A histidine on a loop marks one edge of this binding site, which also holds a largely nonpolar patch and several arginines. The target is a bis(5'-nucleosyl)-tetraphosphatase (symmetrical) from unclassified Bacillota, possibly a single domain of it, and the binder is a 75-residue helical miniprotein. All structures and outcomes here come from computed predictions, with no affinity measured.

Target sequence: MVRDDLLDSIRRELKRSLPPERYLHSLRVEEESRRLAEKYGADVHVSGLAGLLHDCARDLPDDEVLELALRSPCSRLTERLLKNPVLLHGPAGAVLAREKYGVEDVRALQAISVHTLGSTEMTAEDKVVCLADYIEAGRDFPGVDRLRALAEQDLDLALASALGCTIACLVEAGHEVAIETVLARNHLISVTDKTNCKAGDPPARELGEIAG

Starting binder: MRLFSDMTFKELKKFLIRQDKQAKAFFKNNPEGYERFKKLYERVENNDDDDDDELFDELRDVADEYQDAMYDFLF

Backbone model:
Amino acid sequence: MVRDDLLDSIRRELKRSLPPERYLHSLRVEEESRRLAEKYGADVHVSGLAGLLHDCARDLPDDEVLELALRSPCSRLTERLLKNPVLLHGPAGAVLAREKYGVEDVRALQAISVHTLGSTEMTAEDKVVCLADYIEAGRDFPGVDRLRALAEQDLDLALASALGCTIACLVEAGHEVAIETVLARNHLISVTDKTNCKAGDPPARELGEIAG
Amino acid sequence: MRLFSDMTFKELKKFLIRQDKQAKAFFKNNPEGYERFKKLYERVENNDDDDDDELFDELRDVADEYQDAMYDFLF
């Protein structure tokens, strides 16, 4: 199946499979992932495909999400994740993208798999899809405009700030925070807040207000 | 983990009052849930009686809906 025919088939099946607002969100994440990929030198097709499919398992029943996630080559399920299957829709979505939607490109499958919690070893495609989920054109929450402004300057810092917002929301609500998200956020901070370039480095950025 | 179901009546009231702006964002795709949240928020904001058992039961039900909406938004 040629690329355009595959994408058309995927859009038709997603529209039948997802609630309307989830489908529209998926289209906006695809668009934002392509835009960020062009800006930051990630593969535009891989990023768009993963963005389109990132939530394909999001609205499945919990037992189906768990069954799909168990077939994933990703991390082992922990007791904490078994109690909250919504946190597994990334790995479940990667399996579904391969089996139902015909996706063969492992880079797209990985971007889908890690988009929910992040990872300490994200590719450029992984990062743009994960960030696009926070800042796509339909998102409207306190702080989103600061995330969008940061996304125009620095992919890693924008994503670290976005993950920080998730962490802050969960902590404020008294909820558990997945350790994977904390590790991903801290890794992004450690590699991007450093001014480890030499002469000619840009001025220090104004950072930290969104993270809290 | 501290859950909404473990909060006292005072803690739930105080928490929900602080969440109005975030709740609007969280419930974007569940407008009926947002209307239930808003009605309860207004009742809580206007109710000084800390021993209202019926209101406390409703607060716990809506806190569960708020948790679902928050997870839907974040994940």

At the start, the binder's first helix meets the target's Phe141, Glu172 and Ala173. Its third helix and tail run past the target's His175, reach Arg22 and Arg58, and settle against Leu87, Thr166 and Leu170. Every mutation is made in the binder, and each design is compared with the working design, the best one so far.

Q: What happens with Gln22 to Glu, Met70 to Phe and Phe73 to Val?

A: Predicted affinity is much lower, and no reliable pose emerges. Before, Met70 rests on the target's Ala173 and His175, Phe73 on its Arg139 and Phe141, and Gln22 grazes its Cys169. Crowding at 70 or lost coverage at 73 could be responsible.

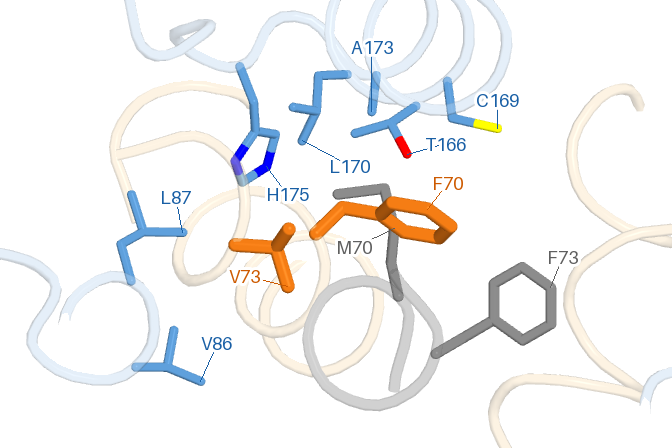
Met70 to Phe and Phe73 to Val, overlaid on the earlier pose, with old side chains gray, new ones orange and target residues, including Leu170, Ala173 and His175, blue. The close-ups each come from a single predicted structure, whose polar contacts are dashed; only those that persist from model to model count as bonds in the text.

Q: How about Arg18 to Lys, Met70 to Gly and Asp72 to Ser?

A: These are expected to hurt badly. Originally, Arg18 forms a salt bridge with the target's Glu172, and Asp72 with its Arg22 and Arg58. The new contacts are uncertain, but serine has no charge, and glycine both removes packing surface and tends to loosen helices.

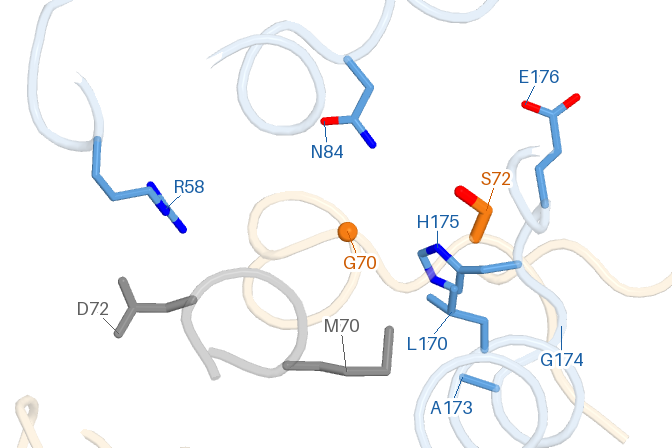
Met70 to Gly and Asp72 to Ser, overlaid on the earlier pose near target Arg58, Ala173 and His175.

Q: What follows from Phe15 to Leu, Lys28 to Arg and Phe73 to Trp?

A: The set is predicted to impair binding. Beforehand, Phe15 lies against target Glu172 and Ala173, while Lys28 hydrogen-bonds to the backbone of target Gly138, near the like charge of target Arg28. Arginine keeps that positive charge, but without a dependable pose the cause stays open.

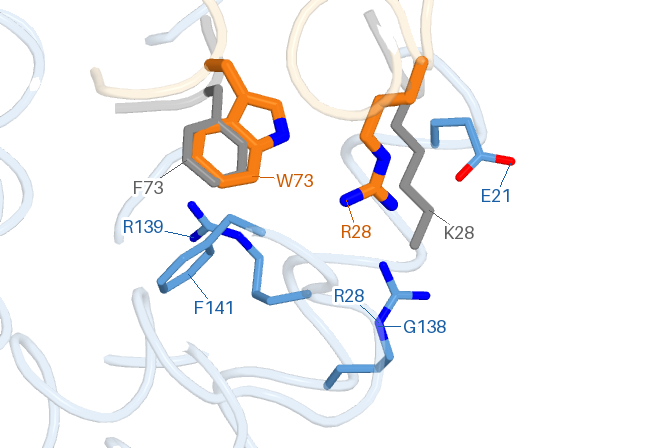
Phe73 to Trp and Lys28 to Arg, with target Arg28, Gly138, Arg139 and Phe141.

Q: What does Lys21 to Ile do alone?

A: It is predicted to be harmful. The lysine only brushes the target's Pro142, and the variant cannot be placed with confidence, so the contacts do not explain the loss.

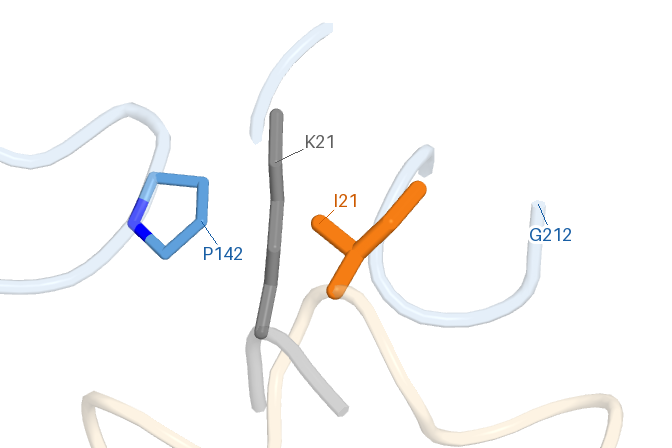
Lys21 to Ile beside target Pro142.

Q: And Gln67 to Leu with Met70 to Phe?

A: The modelled interface deteriorates sharply, leaving no trustworthy pose. Leucine cannot make glutamine's hydrogen bond to target His175, and a rigid ring may fit poorly where flexible methionine sits. Neither mutation is tested alone.

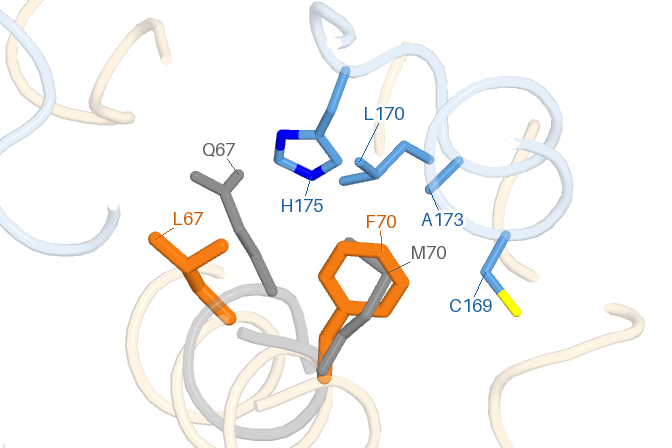
Met70 to Phe and Gln67 to Leu near target Ala173 and His175.

Q: What comes of Phe15 to Trp, Gln22 to Tyr and Tyr66 to Ala?

A: Predicted affinity is higher, and this becomes the working design. Trp15 keeps the contact with target Ala173 and adds a hydrogen bond to its backbone, which phenylalanine's ring cannot offer. Tyr22 lies against target Pro142 and Cys169, where glutamine hardly reaches. Position 66 makes no lasting contact either way. Both new rings plausibly contribute, though the credit cannot be divided.

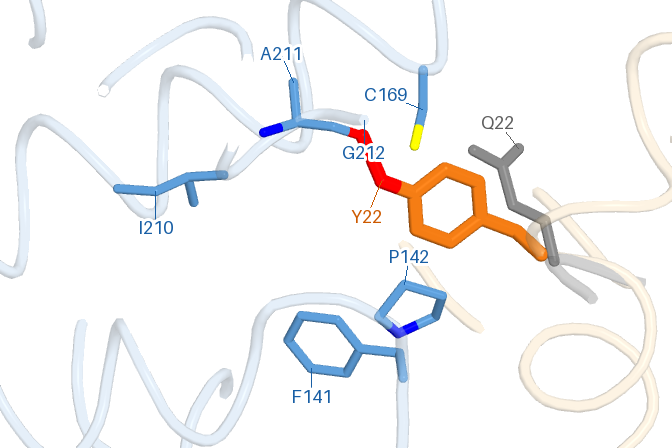
Gln22 to Tyr with target Phe141, Pro142 and Cys169.

Q: How does Gln67 to Asp fare?

A: It is predicted to improve binding and is kept. Aspartate retains the hydrogen bond to target His175 without glutamine's packing, while the binder's Tyr71 loses its own bond to that histidine. A short, charged acceptor may simply be the better partner for the ring.

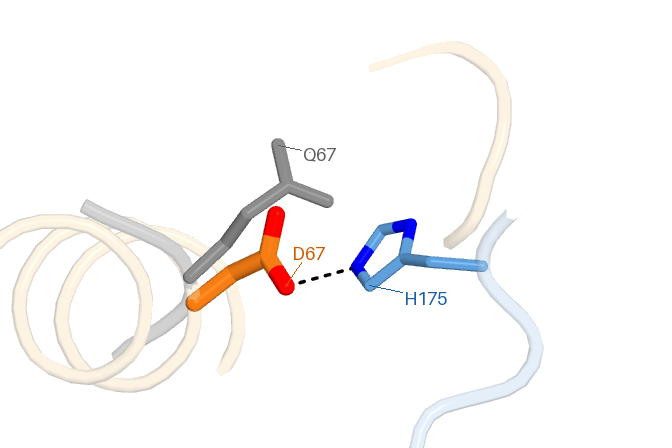
Gln67 to Asp beside target His175.

Q: What about Lys21 to Asp?

A: This is expected to hurt. In the working design, Lys21 now leans on target Pro142, which aspartate scarcely reaches, and the binder's Asp72 loses its salt bridge to target Arg22 in the variant. Lysine's long hydrocarbon stem probably suits the proline better.

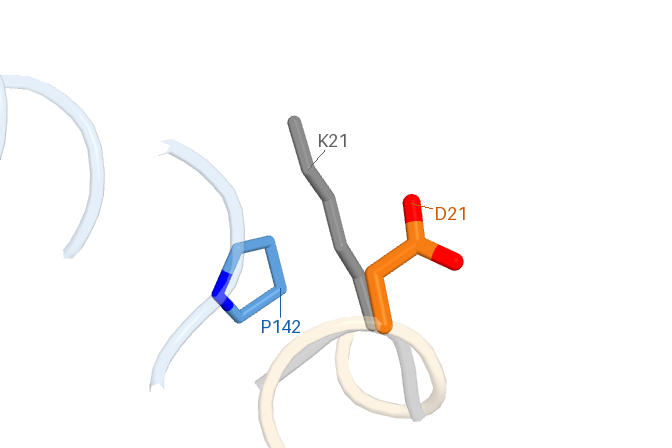
Lys21 to Asp beside target Pro142.

Q: What is the effect of Asp67 to His?

A: Predicted affinity is lower. The new histidine presses against target His175 but no longer hydrogen-bonds to it. The binder's Tyr71 gains bonds to target Asn84 and His175, apparently without making up the difference.

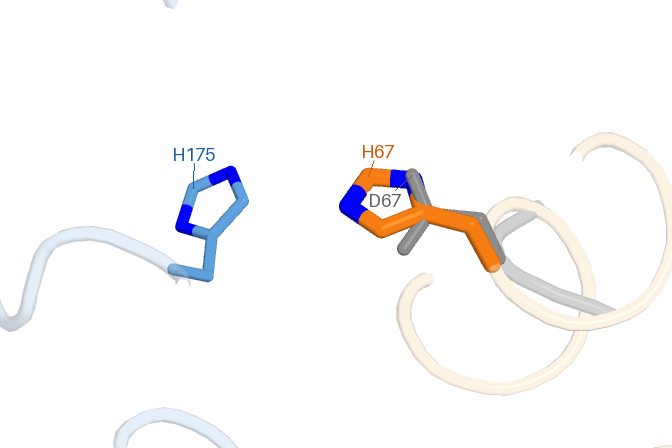
Asp67 to His next to target His175.

Q: How do Leu3 to Ile, Arg18 to Lys and Gln19 to Asn do together?

A: They are predicted to be very harmful. Arg18 holds target Glu172 through a salt bridge, packing and a bond to its backbone, whereas lysine hardly meets it. Asn19 loses a faint contact, and Ile3 picks up target Gly174. The arginine is the likeliest loss, suggesting that charge alone cannot replace its reach and forked head.

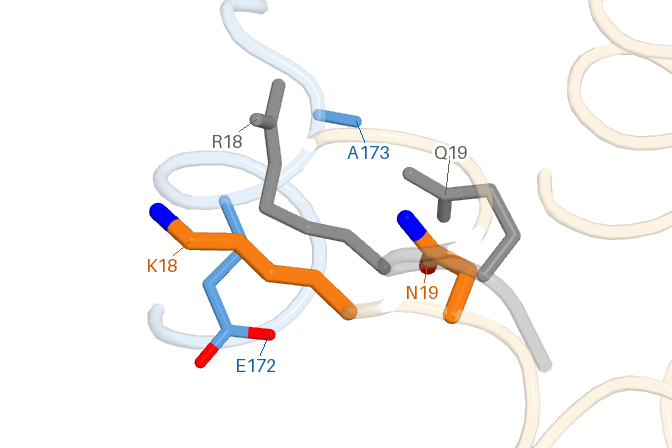
Arg18 to Lys and Gln19 to Asn, with target Glu172 and Ala173.

Q: What happens with Phe26 to Trp, Lys28 to Ile and Asp67 to Glu?

A: The modelled interface deteriorates greatly. Trp26 largely gives up phenylalanine's contact with target Cys169. Ile28 removes the like charge near target Arg28, but also the bond to target Gly138. Glu67 still bonds to target His175, so the other two mutations look more suspect.

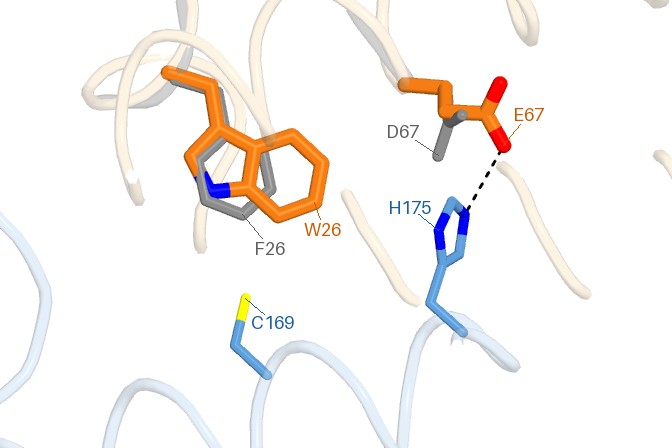
Asp67 to Glu and Phe26 to Trp, with target Cys169 and His175.

Q: And Leu3 to Pro, Glu45 to Lys and Tyr71 to Met?

A: The trio is predicted to be helpful, and all three carry forward. Met71 stays against target His175 but drops tyrosine's contact with target Val86 and the backbone bond to target Arg58. Neither Pro3 nor Lys45 touches the target steadily, so the contacts leave this gain unexplained.

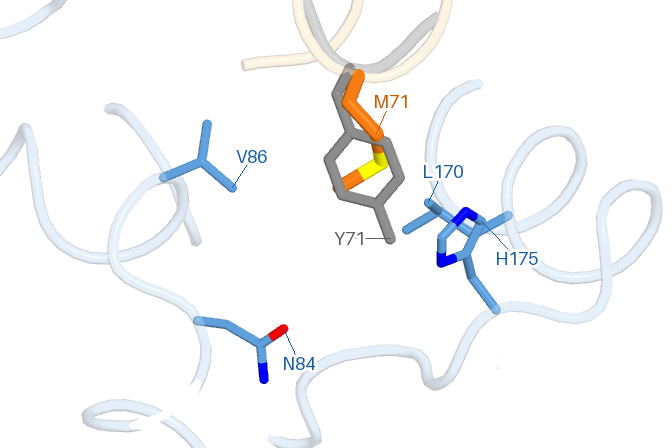
Tyr71 to Met among target Val86, Leu170 and His175.

Q: What results from Trp15 to Phe, Tyr22 to Asp and Asp72 to Glu?

A: Predicted affinity is far lower. Phe15 loses the hydrogen bond to target Ala173. Asp22 abandons most of tyrosine's contact with target Phe141, Pro142 and Cys169, a nonpolar surface unlikely to welcome a charge. Glu72 keeps both salt bridges but approaches the like-charged target Asp59. Any of these could contribute.

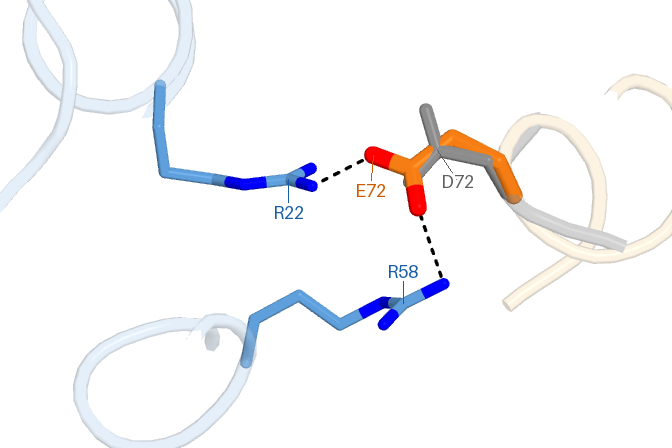
Asp72 to Glu with target Arg22 and Arg58.

Q: How about Phe4 to Met with Tyr22 to Trp?

A: The modelled interface improves, and both join the working design. Trp22 covers target Phe141, Pro142 and Cys169 as tyrosine does, perhaps more fully with its larger ring. Position 4 has no steady contact before or after, but neighbouring Pro3 now meets target Gly174 and His175, so an indirect effect is possible.

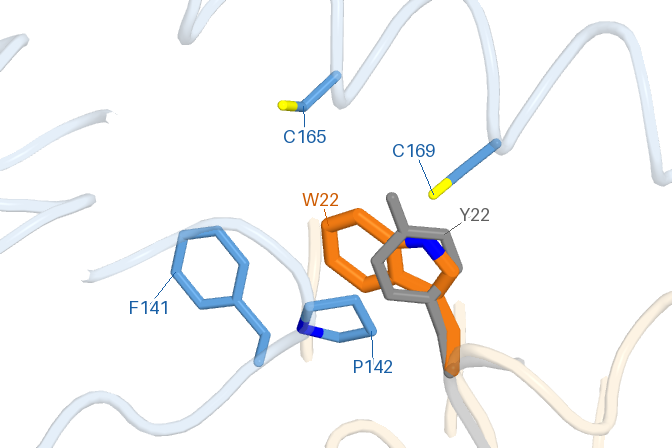
Tyr22 to Trp with target Phe141, Pro142 and Cys169.

Q: What does Asp72 to Leu do?

A: It is predicted to be harmless, though no better, so Asp72 stays. Salt bridges to target Arg22 and Arg58 give way to glancing contacts. Those bridges may be worth little, as often happens when charged groups must shed water to pair.

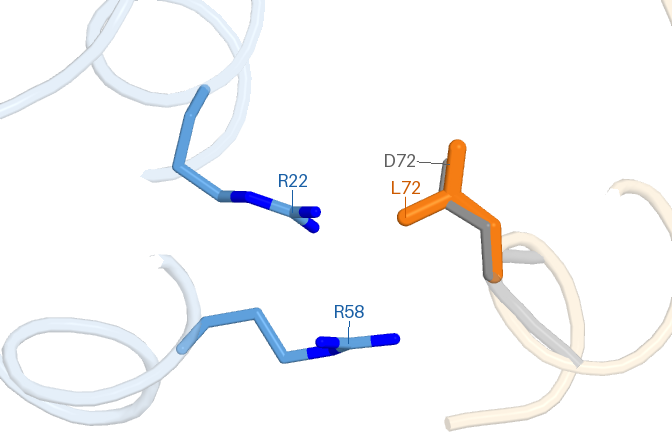
Asp72 to Leu near target Arg22 and Arg58.

Q: What follows from Lys21 to Tyr and Ala25 to Glu?

A: The pair is predicted to impair binding severely. Tyr21 keeps the contact with target Pro142 and reaches the target's Glu206 and Gly208. Glu25 stays on target Phe141, adding a salt bridge to its Arg139 and a bond to its Asp140 backbone. However, the binder's Arg18 and Phe26 lose packing on target Glu172 and Cys169, so the bulkier residues may disturb the existing fit.

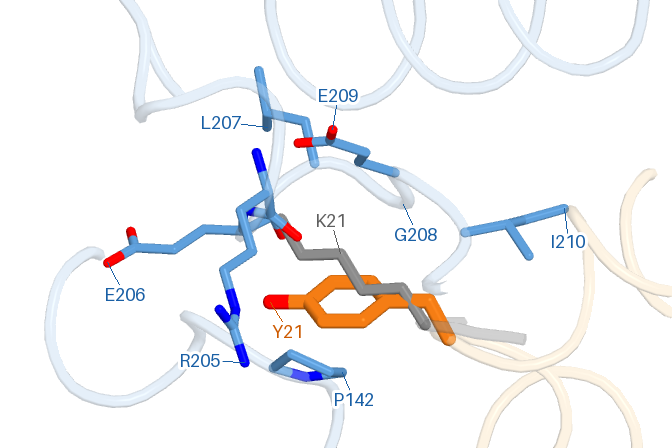
Lys21 to Tyr with target Pro142, Glu206 and Gly208.

Q: How do Leu74 to Glu and Phe75 to Tyr fare?

A: They are expected to hurt greatly. Leu74 nestles against target Thr166, Cys169 and Leu170, while glutamate bonds to the threonine but loses the leucine. Tyr75 keeps its backbone bonds but leaves target Thr166. Burying polar groups in this mostly nonpolar patch is probably costly.

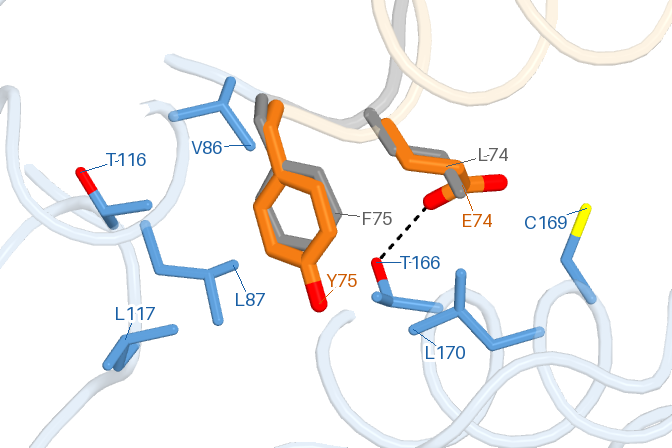
Phe75 to Tyr and Leu74 to Glu among target Leu87, Thr116, Thr166 and Leu170.

Q: What comes of Gln19 to Glu, Met70 to Ile and Phe75 to Leu?

A: Predicted affinity is much lower. Ile70 loses methionine's hold on target Ala173 and His175. Leu75 gains target Val86 but loses the target's Thr166 and Leu170, along with backbone bonds to its Arg58 and His89. Position 19 remains marginal, so the shorter reach at 70 and 75 is the likelier cause.

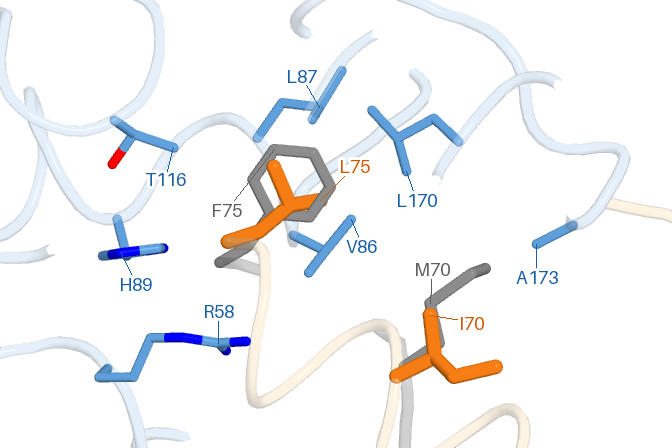
Phe75 to Leu and Met70 to Ile, with target Leu87, His89, Leu170 and Ala173.

The best design overall is the one that adds Phe4 to Met and Tyr22 to Trp. It differs from the start by Pro3, Met4, Trp15, Trp22, Lys45, Ala66, Asp67 and Met71. Its predicted affinity is far higher, and its interface is modelled with confidence.

Final binder: MRPMSDMTFKELKKWLIRQDKWAKAFFKNNPEGYERFKKLYERVKNNDDDDDDELFDELRDVADEADDAMMDFLF

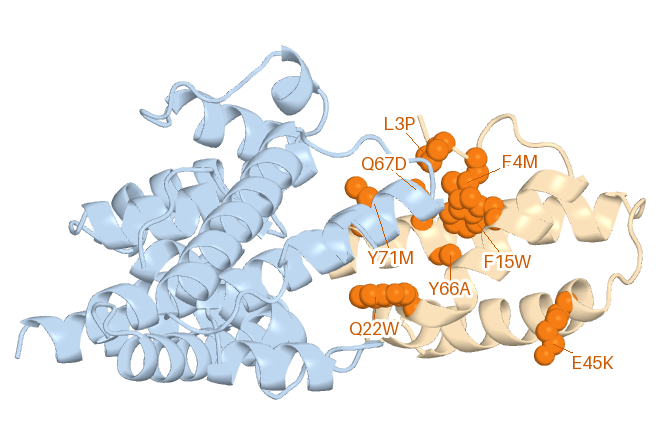
The final complex, with the target pale blue, the binder pale orange and side chains that differ from the start as orange spheres.

On the binder's first helix, the predictions favor a large aromatic at 22 over target Phe141, Pro142 and Cys169, tryptophan at 15 to bond with the backbone of target Ala173, and arginine at 18 for target Glu172. They also favor keeping the binder's Lys21, Ala25, Phe26 and Lys28. Around target His175, they prefer a short hydrogen-bond acceptor, Asp67, with flexible methionines at 70 and 71. At the binder's end, they favor nonpolar Phe73 against target Arg139 and Phe141, and Leu74 and Phe75 on the patch around target Leu170. Only the preferences at 21 and 67 rest on single mutations, and the rest are inferred from combinations.

The modelled results argue against shrinking these nonpolar anchors, making them polar, or adding bulk at 21 and 25 together. Salt bridges at 72 appear optional, and extra contacts seem to be worth little when they cost the close packing already in place.